Fitting a helical minibinder to the recombinase XerD

The starting design is a 72-residue minibinder made of two helices and a connecting loop. It lies against XerD, a site-specific recombinase from Hydrobacter penzbergensis, mainly along its first helix.

Target sequence: MFVSDFDYYLKHNDGNKHNTVVKYITNLKKIVNMAVTNGLLLKNPFVEYKSAYKDVERVYLTLPELKAIEQKEFKMERLRLVKDLFLFQCYTGLAYSDMAKLTDKDISTGVDGGKWIIIRRKKTDVRSAIPLLPMALTILGRYQGKETKLLPCYAIQKFNSYLGEIADHCEVNKNLTSHVGRRTFATTVALANGVSIETISKILGHSSTKITHQYALVTDLKVSEEMKQLKGKL

Starting binder: DEEEEREEKYLIKDLYKIQKRIVKFIIKTLLKIIKETNDKEVKKKAEEFLKEMRKEFKNLEKNIKEIEKELQ

Here is the predicted structure of the unmutated complex.
Amino acid sequence: MFVSDFDYYLKHNDGNKHNTVVKYITNLKKIVNMAVTNGLLLKNPFVEYKSAYKDVERVYLTLPELKAIEQKEFKMERLRLVKDLFLFQCYTGLAYSDMAKLTDKDISTGVDGGKWIIIRRKKTDVRSAIPLLPMALTILGRYQGKETKLLPCYAIQKFNSYLGEIADHCEVNKNLTSHVGRRTFATTVALANGVSIETISKILGHSSTKITHQYALVTDLKVSEEMKQLKGKL
Amino acid sequence: DEEEEREEKYLIKDLYKIQKRIVKFIIKTLLKIIKETNDKEVKKKAEEFLKEMRKEFKNLEKNIKEIEKELQ
């Protein structure tokens, strides 16, 4: 009786969790711990695991770099604003053009009862539904005002120029642009914290293709479930 | 803009590449454990997970190849 219930439990729990980096690493850690108790000598196997993130050609921020920016206080209003806008991208995945057009009508209650951004992407006309993480909610609260747009955004060239100043002040030796924010969301905020690639693609609002038909089937409930685990880790 | 659409496809490809490299690391670690352990239960669990990881590696390679076709 317990054996059949255990098999059922395993199969249905796998159906609720996607193939994620965190799931795989957690399973490996269990096996490594058993092997260490056996007296097996291993080099630190988890050093190489993190190098997988370093071999990506395109720039994104590591978690320490992201936190360094979060913690830096700026007296100049222009730098405080650009910091907040960049962080909003890092915690939502929005492209700059989509973020710059956000209005109150784009904020909705999602399937989890929380606040979501629900838009159609300017470039793809694909629905993007993004549950708002705590950092994103905090930033929106800072800029509540009488304007119809949610966030006061500079022209992209000015934004990127000021972002370069922020990188210098935070000692982040990388060329920061608005694209880095969206890439940092996908890698450091989402993938590294157990969000599946399918759910990330759905959040980013990529257009349907033959290989991404699986992403088109990702529901708001699945997005909500996977993104909920980030709230405890960020 | 078609250039931004291509950049977004590169982003997804990079995510698959990262996950593939992590899966490859897991496979290497499991093979080392299987070779070196004298505990039958550890070996069995490592072999079961290895089978799952080899399947996942092939799926990730397939997904990367499909994105590369779309980028051409």
């Amino acid at each position: 009786m317990f054996v059949s219930d255990f098999d059922y439990y395993l199969k249905h729990n796998d159906g609720n969790k996607h193939n994620t980096v965190v799931k795989y690493i957690t399973n490996l850690k269990k096996i490594v711990n058993m092997a260490v108790t056996n007296g097996l000598l291993l080099k630190n196997p988890f050093v190489e695991y993190k190098s997988a993130y370093k071999d990506v050609e395109r720039v994104y921020l590591t978690l320490p770099e992201l936190k360094a920016i979060e913690q830096k206080e700026f007296k100049m209003e222009r730098l405080r604003l650009v910091k907040d806008l960049f962080l909003f991208q890092c915690y939502t995945g929005l492209a700059y053009s989509d973020m710059a057009k956000l209005t109150d009508k784009d904020i909705s209650t999602g399937v989890d009862g929380g606040k979501w951004i629900i838009i159609r992407r300017k470039k793809t006309d694909v629905r993007s539904a993004i549950p708002l993480l705590p950092m994103a909610l905090t930033i929106l609260g800072r800029y509540q005002g009488k304007e119809t747009k949610l966030l006061p955004c500079y022209a992209i060239q000015k934004f990127n120029s000021y972002l370069g100043e922020i990188a210098d002040h935070c000692e982040v030796n990388k060329n920061l642009t608005s694209h880095v924010g969206r890439r940092t969301f996908a890698t450091t905020v989402a993938l590294a914290n157990g969000v599946s690639i399918e759910t990330i693609s759905k959040i980013l609002g990529h257009s349907s293709t033959k290989i991404t038909h699986q992403y088109a089937l990702v529901t708001d409930l699945k997005v909500s479930e996977e993104m909920k685990q980030l709230k405890g880790k960020l | 803009d078609e250039e931004e659409e291509r950049e977004e496809k590169y982003l997804i490809k990079d995510l698959y590449k990262i996950q593939k490299r992590i899966v490859k690391f897991i496979i290497k670690t499991l093979l080392k454990i299987i070779k070196e352990t004298n505990d039958k239960e550890v070996k069995k669990k490592a072999e079961e997970f290895l089978k799952e990881m080899r399947k996942e590696f092939k799926n990730l390679e397939k997904n990367i190849k499909e994105i590369e076709k779309e980028l051409q």

Early in that helix, the binder's L11 and L15 rest against the target's helix carrying A186, with acidic side chains meeting target arginines nearby. Further along, binder I22, F25, I26 and L30 cover a largely hydrophobic target surface that includes Y24, I25, L28 and Y49. The second helix adds F49, M53 and E56 around the target's Y24. All structures here are computed, and every effect comes from a model's assessment of the interface rather than from measurement.

If the binder acquires D1→N, L11→K and E70→L, the complex is predicted to be much less stable. The model cannot place this variant reliably. Binder D1 and E70 only graze the target, whereas L11 sits against target R183, A186 and L204. Putting a positive charge beside that arginine is the likeliest cause, though the swaps are not tested separately.

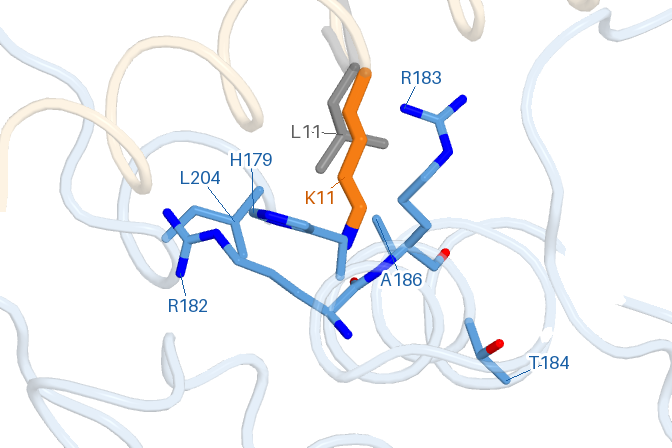
L11→K laid onto the earlier pose near target R183, A186 and L204, with the old side chain gray, the new one orange and target residues blue. The close-ups each come from a single predicted structure, whose polar contacts are dashed; the text goes by what most predictions agree on, which may be fewer bonds.

With E4→D, K28→V and E56→M, predicted binding suffers. Binder positions 4 and 28 have little contact before or after. Methionine at 56 still touches the target's Y24 but gives up glutamate's hydrogen bond to it, and binder R21 loses its bond to the backbone of target D55. These polar losses may explain the decline.

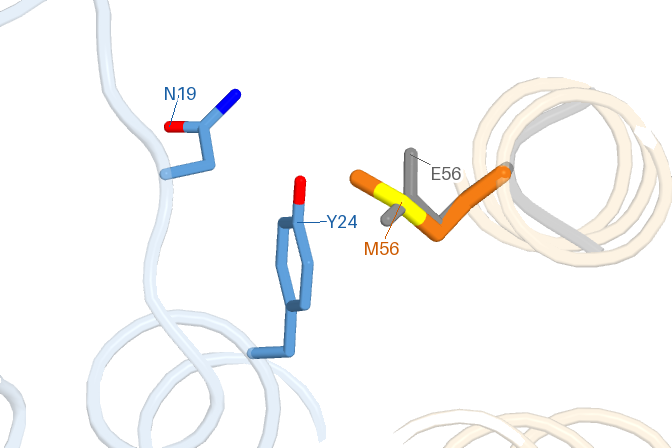
E56→M beside target N19 and Y24.

A variant carrying L11→Y, F25→Y and E66→W is expected to bind far more loosely than the best design so far. The binder shifts, and its Y11 meets target V59, R183 and Y215, leaving A186 and L204. Its Y25 hydrogen-bonds to the backbone of target P45 but abandons I25, L28, F46 and Y49, while W66 reaches target K210. Both tyrosines seem poorly suited to sites fitted by smaller, nonpolar side chains.

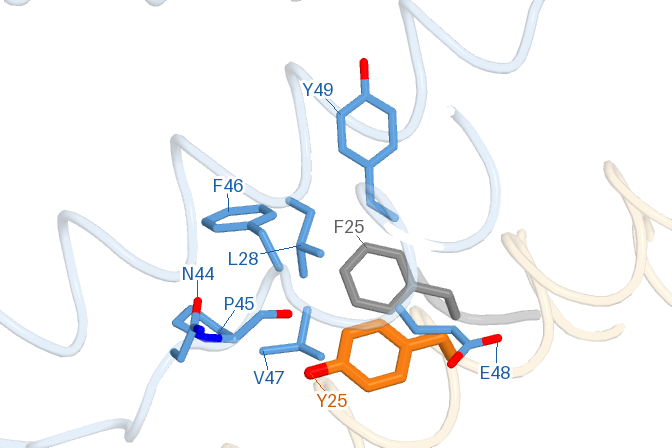
F25→Y among target L28, P45, F46, E48 and Y49.

According to the model, N63→D and E66→Q probably leave recognition of the target intact. Both binder positions originally just brush target I211. Now D63 hydrogen-bonds to target H18 and Q66 touches target K210, while binder E8 loses its salt bridge to target R121. Extra contacts at the edge evidently need not bring a net gain.

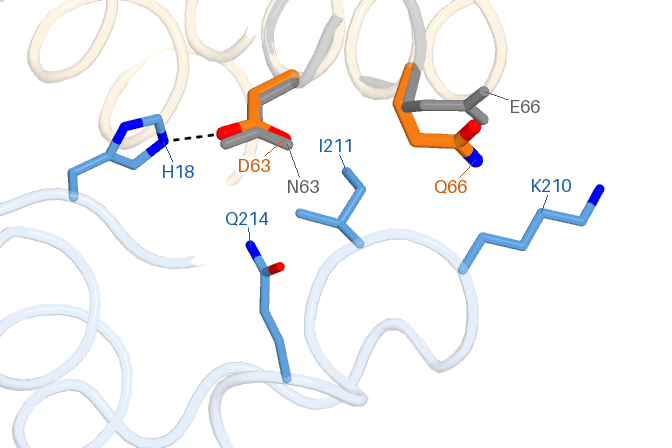
N63→D and E66→Q near target H18, K210 and I211.

Given E8→F and D39→Q, the complex is computed to be about as stable as before. Binder position 8 trades salt bridges with target R121 and R182 for ring contacts with S201, L204 and H206, and binder Q39 adds a hydrogen bond to target N38. The salt bridges at 8 thus appear replaceable.

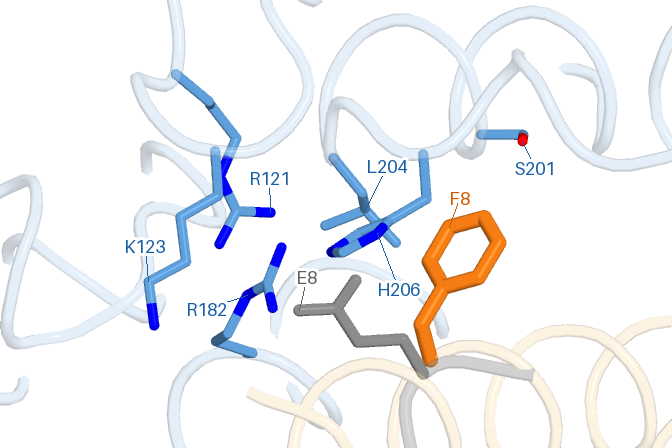
E8→F near target R121, R182, L204 and H206.

For T37→V, E41→A and E70→D, modelled binding weakens. Binder V37 settles closer against target L40, A41 loses a faint contact with target M34, and D70 remains marginal near target K210 and I211. These small changes do not explain the result.

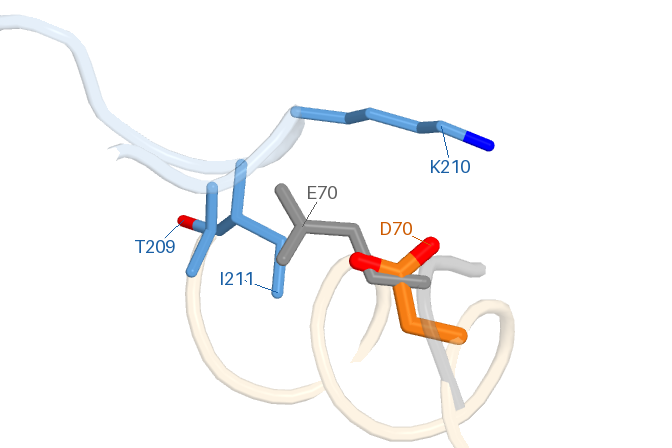
E70→D near target T209, K210 and I211.

Next come I12→T and I26→F, predicted to bind far more weakly than the best design so far. Threonine replaces nonpolar contact with target S201 and H206 by a hydrogen bond to H206. Phenylalanine keeps isoleucine's partners, target Y24, I25 and L28, but binder I22 parts from target I25, and binder L11 from target L204. The larger ring may prop the helix away, or the smaller threonine may leave a gap.

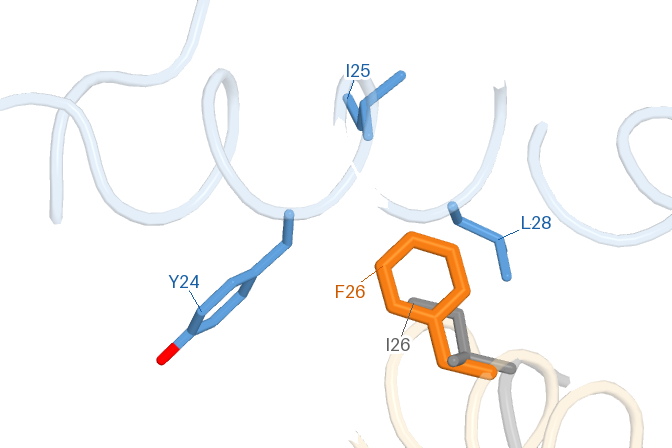
I26→F against target Y24, I25 and L28.

In the model, Y10→I, Y16→E and E56→Q probably impair recognition severely. No dependable arrangement emerges. Previously, binder Y10 leaned on target R58, Y16 touched target I197 and hydrogen-bonded to Y215, and E56 bonded to target Y24. Glutamate would cover I197 poorly, and glutamine is a weaker hydrogen-bond acceptor than a carboxylate, so several losses may combine.

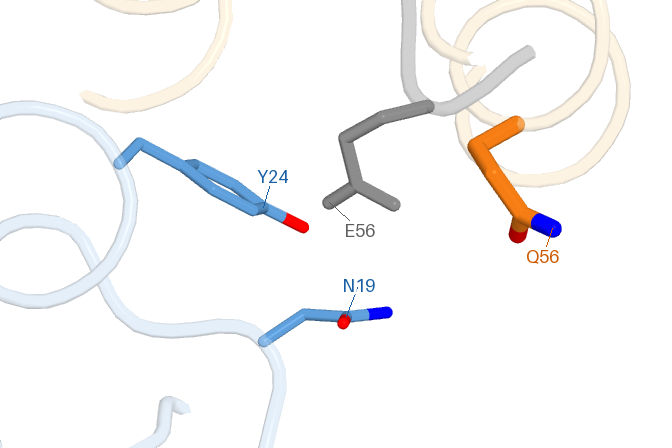
E56→Q laid onto the earlier pose near target N19 and Y24.

Should the binder take on E4→W and K9→T, predicted stability stays about the same. Tryptophan reaches target K123 from a position that had no steady partner, and threonine, like lysine, only skims target H206. Binder Y16 loses its hydrogen bond to target Y215, suggesting that this bond is dispensable.

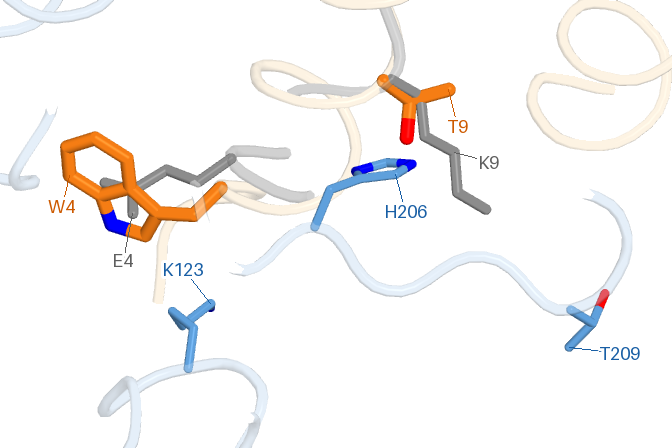
E4→W and K9→T near target K123 and H206.

As for D14→N and E56→D, computed binding is essentially unaffected. Asparagine stays against target V56 but loses the salt bridge to R183, which binder E7 takes over. Aspartate at 56 preserves the hydrogen bond to target Y24, so a carboxylate there may matter more than side-chain length.

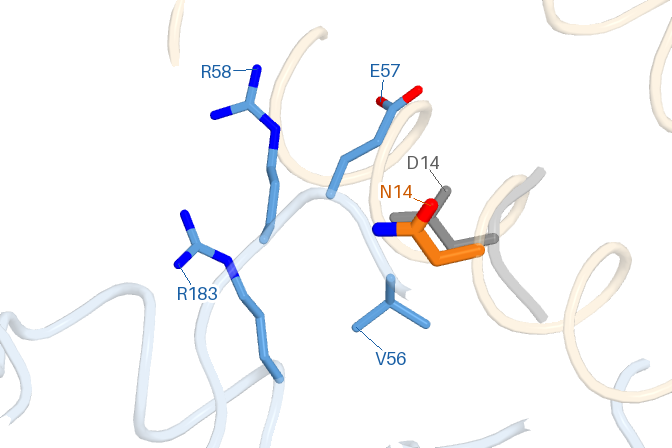
D14→N near target V56, E57 and R183.

The pair E8→N and R21→K is expected to bind more tightly than the best design so far. Asparagine replaces the salt bridges at 8 with a hydrogen bond to target R182, while binder E4 and E5 engage target R121. Lysine stays against target A52 and forms a salt bridge with D55, whose backbone the arginine had bonded. Better charge pairing may be responsible, though neither swap is isolated. Both are carried forward.

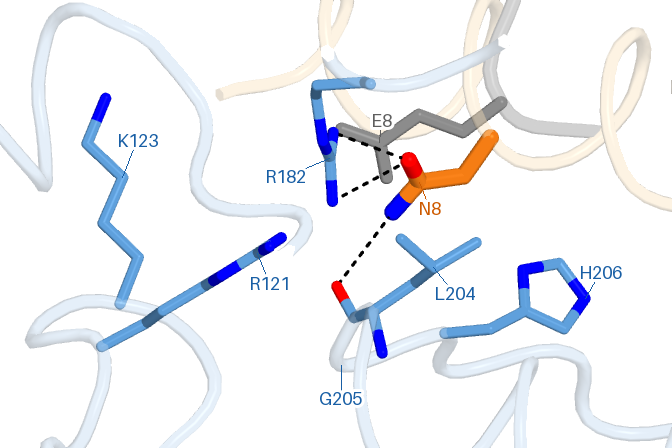
E8→N near target R121, R182 and L204.

By the model's account, E4→D and L11→R probably damage recognition badly. The binder's position becomes uncertain. Its E4 had been pairing with target R121 and R182, which a shorter aspartate may struggle to reach. Arginine at 11, like lysine earlier, would bring charge into the nonpolar site by target A186 and L204, next to the positive R183.

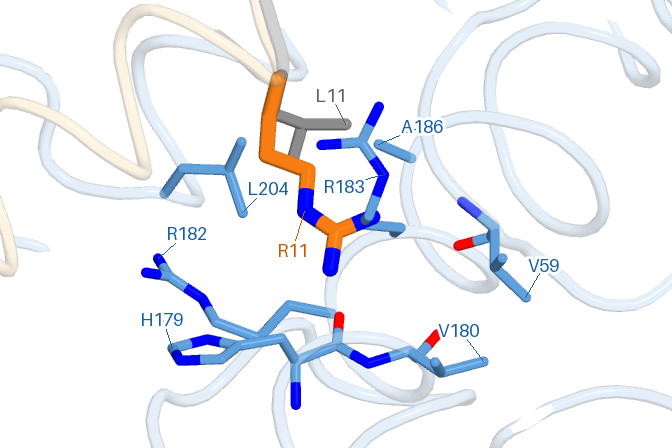
L11→R laid onto the earlier pose among target R183, A186 and L204.

If Q19→R and E41→R are introduced, the modelled complex is much less stable. Binder R19 retains glutamine's hydrogen bond to the backbone of target N19 and its contacts with V21 and I197, while R41 loses a glancing contact with target M34. Binder I18 and I22 slip from target A52 and I25, respectively. This hints at disturbed seating, but hardly accounts for so large a drop.

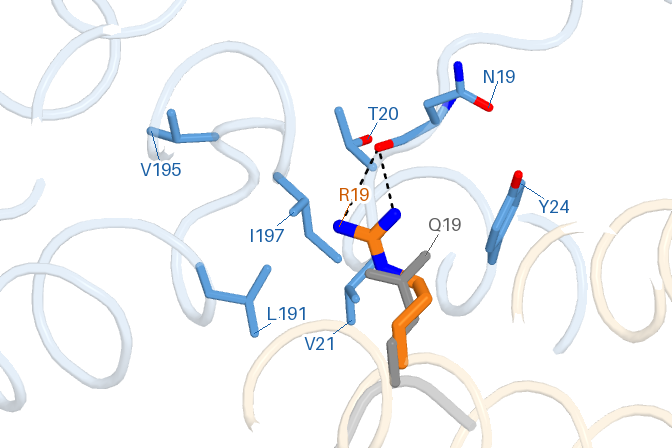
Q19→R near target N19, V21 and I197.

With Q19→K, D39→S and K45→A, predicted binding improves. Lysine keeps the bond to the backbone of target N19 and the contacts with V21 and I197, and also reaches target Y24. Its slender, flexible chain may fit here better than arginine's broad tip. Serine stays beside target N38 without aspartate's hydrogen bond, alanine largely withdraws from target M34, and binder V42 gains contact with target N38. The credit cannot be divided, and all three swaps join the best design so far.

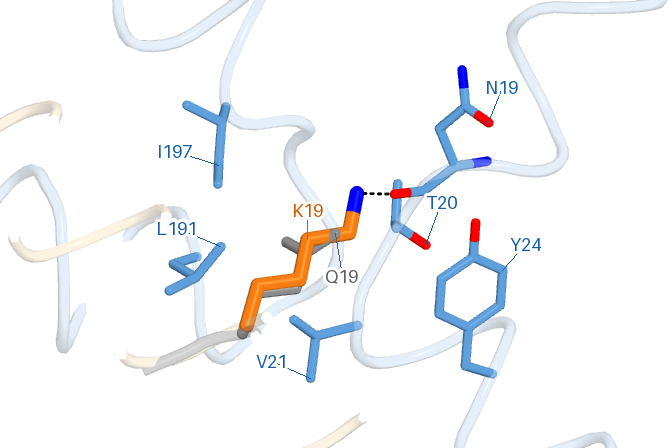
Q19→K near target N19, V21, Y24 and I197.

The combination E5→K, D14→P and E36→L is expected to bind far more loosely. The model finds no trustworthy placement. Binder E5 had hydrogen-bonded to target S207, D14 lay against target V56 near the like-charged E57, and E36 touched target L40. Proline is the chief suspect, since it lacks a backbone amide hydrogen and would probably disrupt the main binding helix.

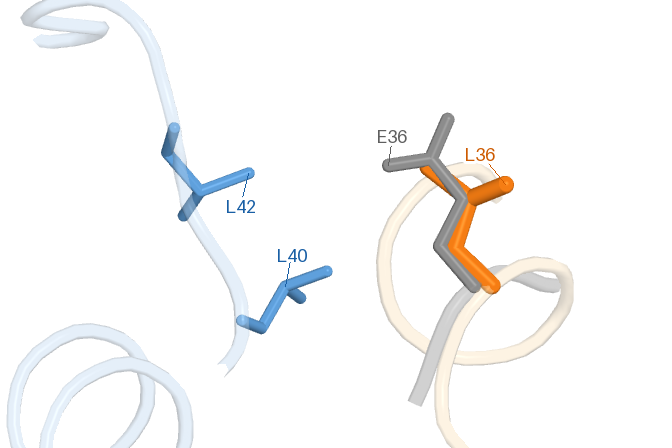
E36→L laid onto the earlier pose beside target L40 and L42.

The model suggests that S39→A and E56→V greatly impair recognition. Alanine lets go of target N38, and valine loses both the hydrogen bond and the contact with target Y24. The latter agrees with earlier variants, in which only aspartate replaces E56 without a predicted decline, although the loop swap may contribute.

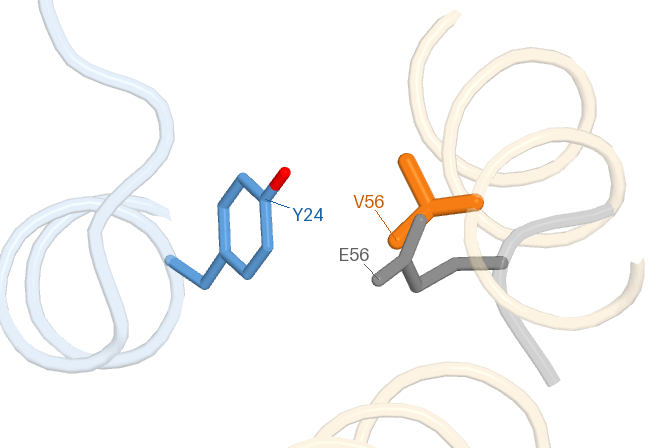
E56→V beside target Y24.

Assuming the binder gains K19→Y, I33→W and A45→F, the complex is predicted to be far less stable. Tyrosine remains against target V21 and I197 but loses Y24 and the backbone bond to N19. Tryptophan leaves target L40 and L42 for L41, and phenylalanine reaches target F6 instead of brushing I31 and M34. Together, the bulky rings probably displace well-fitted neighbors, as binder I22 and V23 lose target Y53 and Y24, respectively.

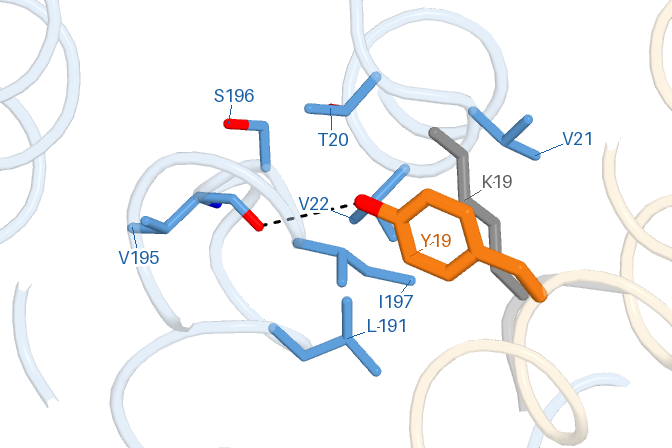
K19→Y near target T20, V21 and I197.

For Y16→V, K19→Q and S39→L, computed binding suffers greatly. Valine still touches target I197 and leucine still touches target N38, while glutamine keeps its backbone bond but loses target Y24. Binder I12 and V42 also part from target H206 and N38, respectively. Since the starting design accommodates Q19, the smaller side chain at 16 or the nonpolar one in the loop may bear much of the cost.

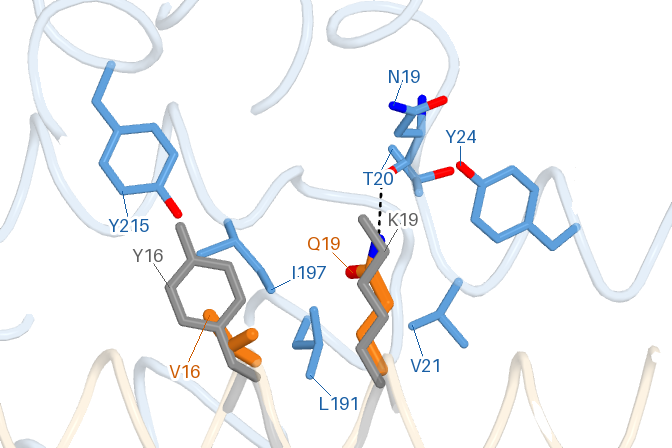
K19→Q and Y16→V near target N19, Y24, I197 and Y215.

The best design overall carries E8→N, Q19→K, R21→K, D39→S and K45→A. It has a confidently modelled interface and is predicted to bind better than the starting design.

Final binder: DEEEERENKYLIKDLYKIKKKIVKFIIKTLLKIIKETNSKEVKKAAEEFLKEMRKEFKNLEKNIKEIEKELQ

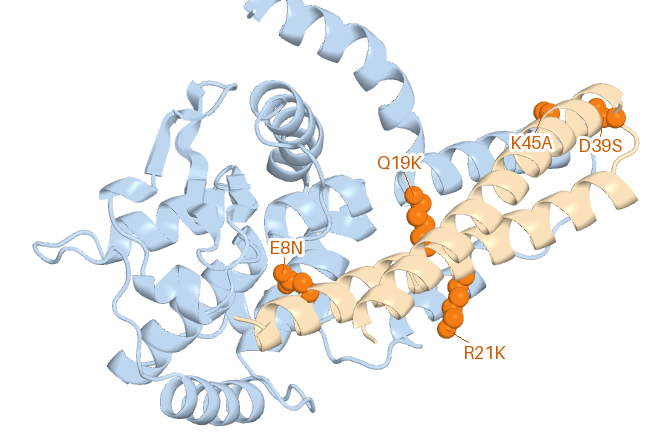
The whole final complex, with the target pale blue, the binder pale orange and the side chains that differ from the start as orange spheres.

The predictions favor an unbroken first helix with a close-fitting nonpolar face. Binder L11, I12, L15, Y16 and I18 cover the target surface around A186, L191, I197 and H206, while I22, F25, I26, L30, I33 and F49 cover the region around target Y24, L28, I31 and L40. Around this core, the model favors acidic residues near target R182 and R183, asparagine at binder position 8, and lysines at 19 and 21 reaching the target's N19 backbone and D55. It also favors a carboxylate at 56 for target Y24, a polar loop residue at 39, and room for a small side chain at 45.

Although the evidence comes from combined swaps, the predictions argue against positive charge or an aromatic ring at binder position 11, larger side chains at 25, 26 and 33, arginine or tyrosine at 19, giving up Y16 or the acid at 56, and proline within the binding helix.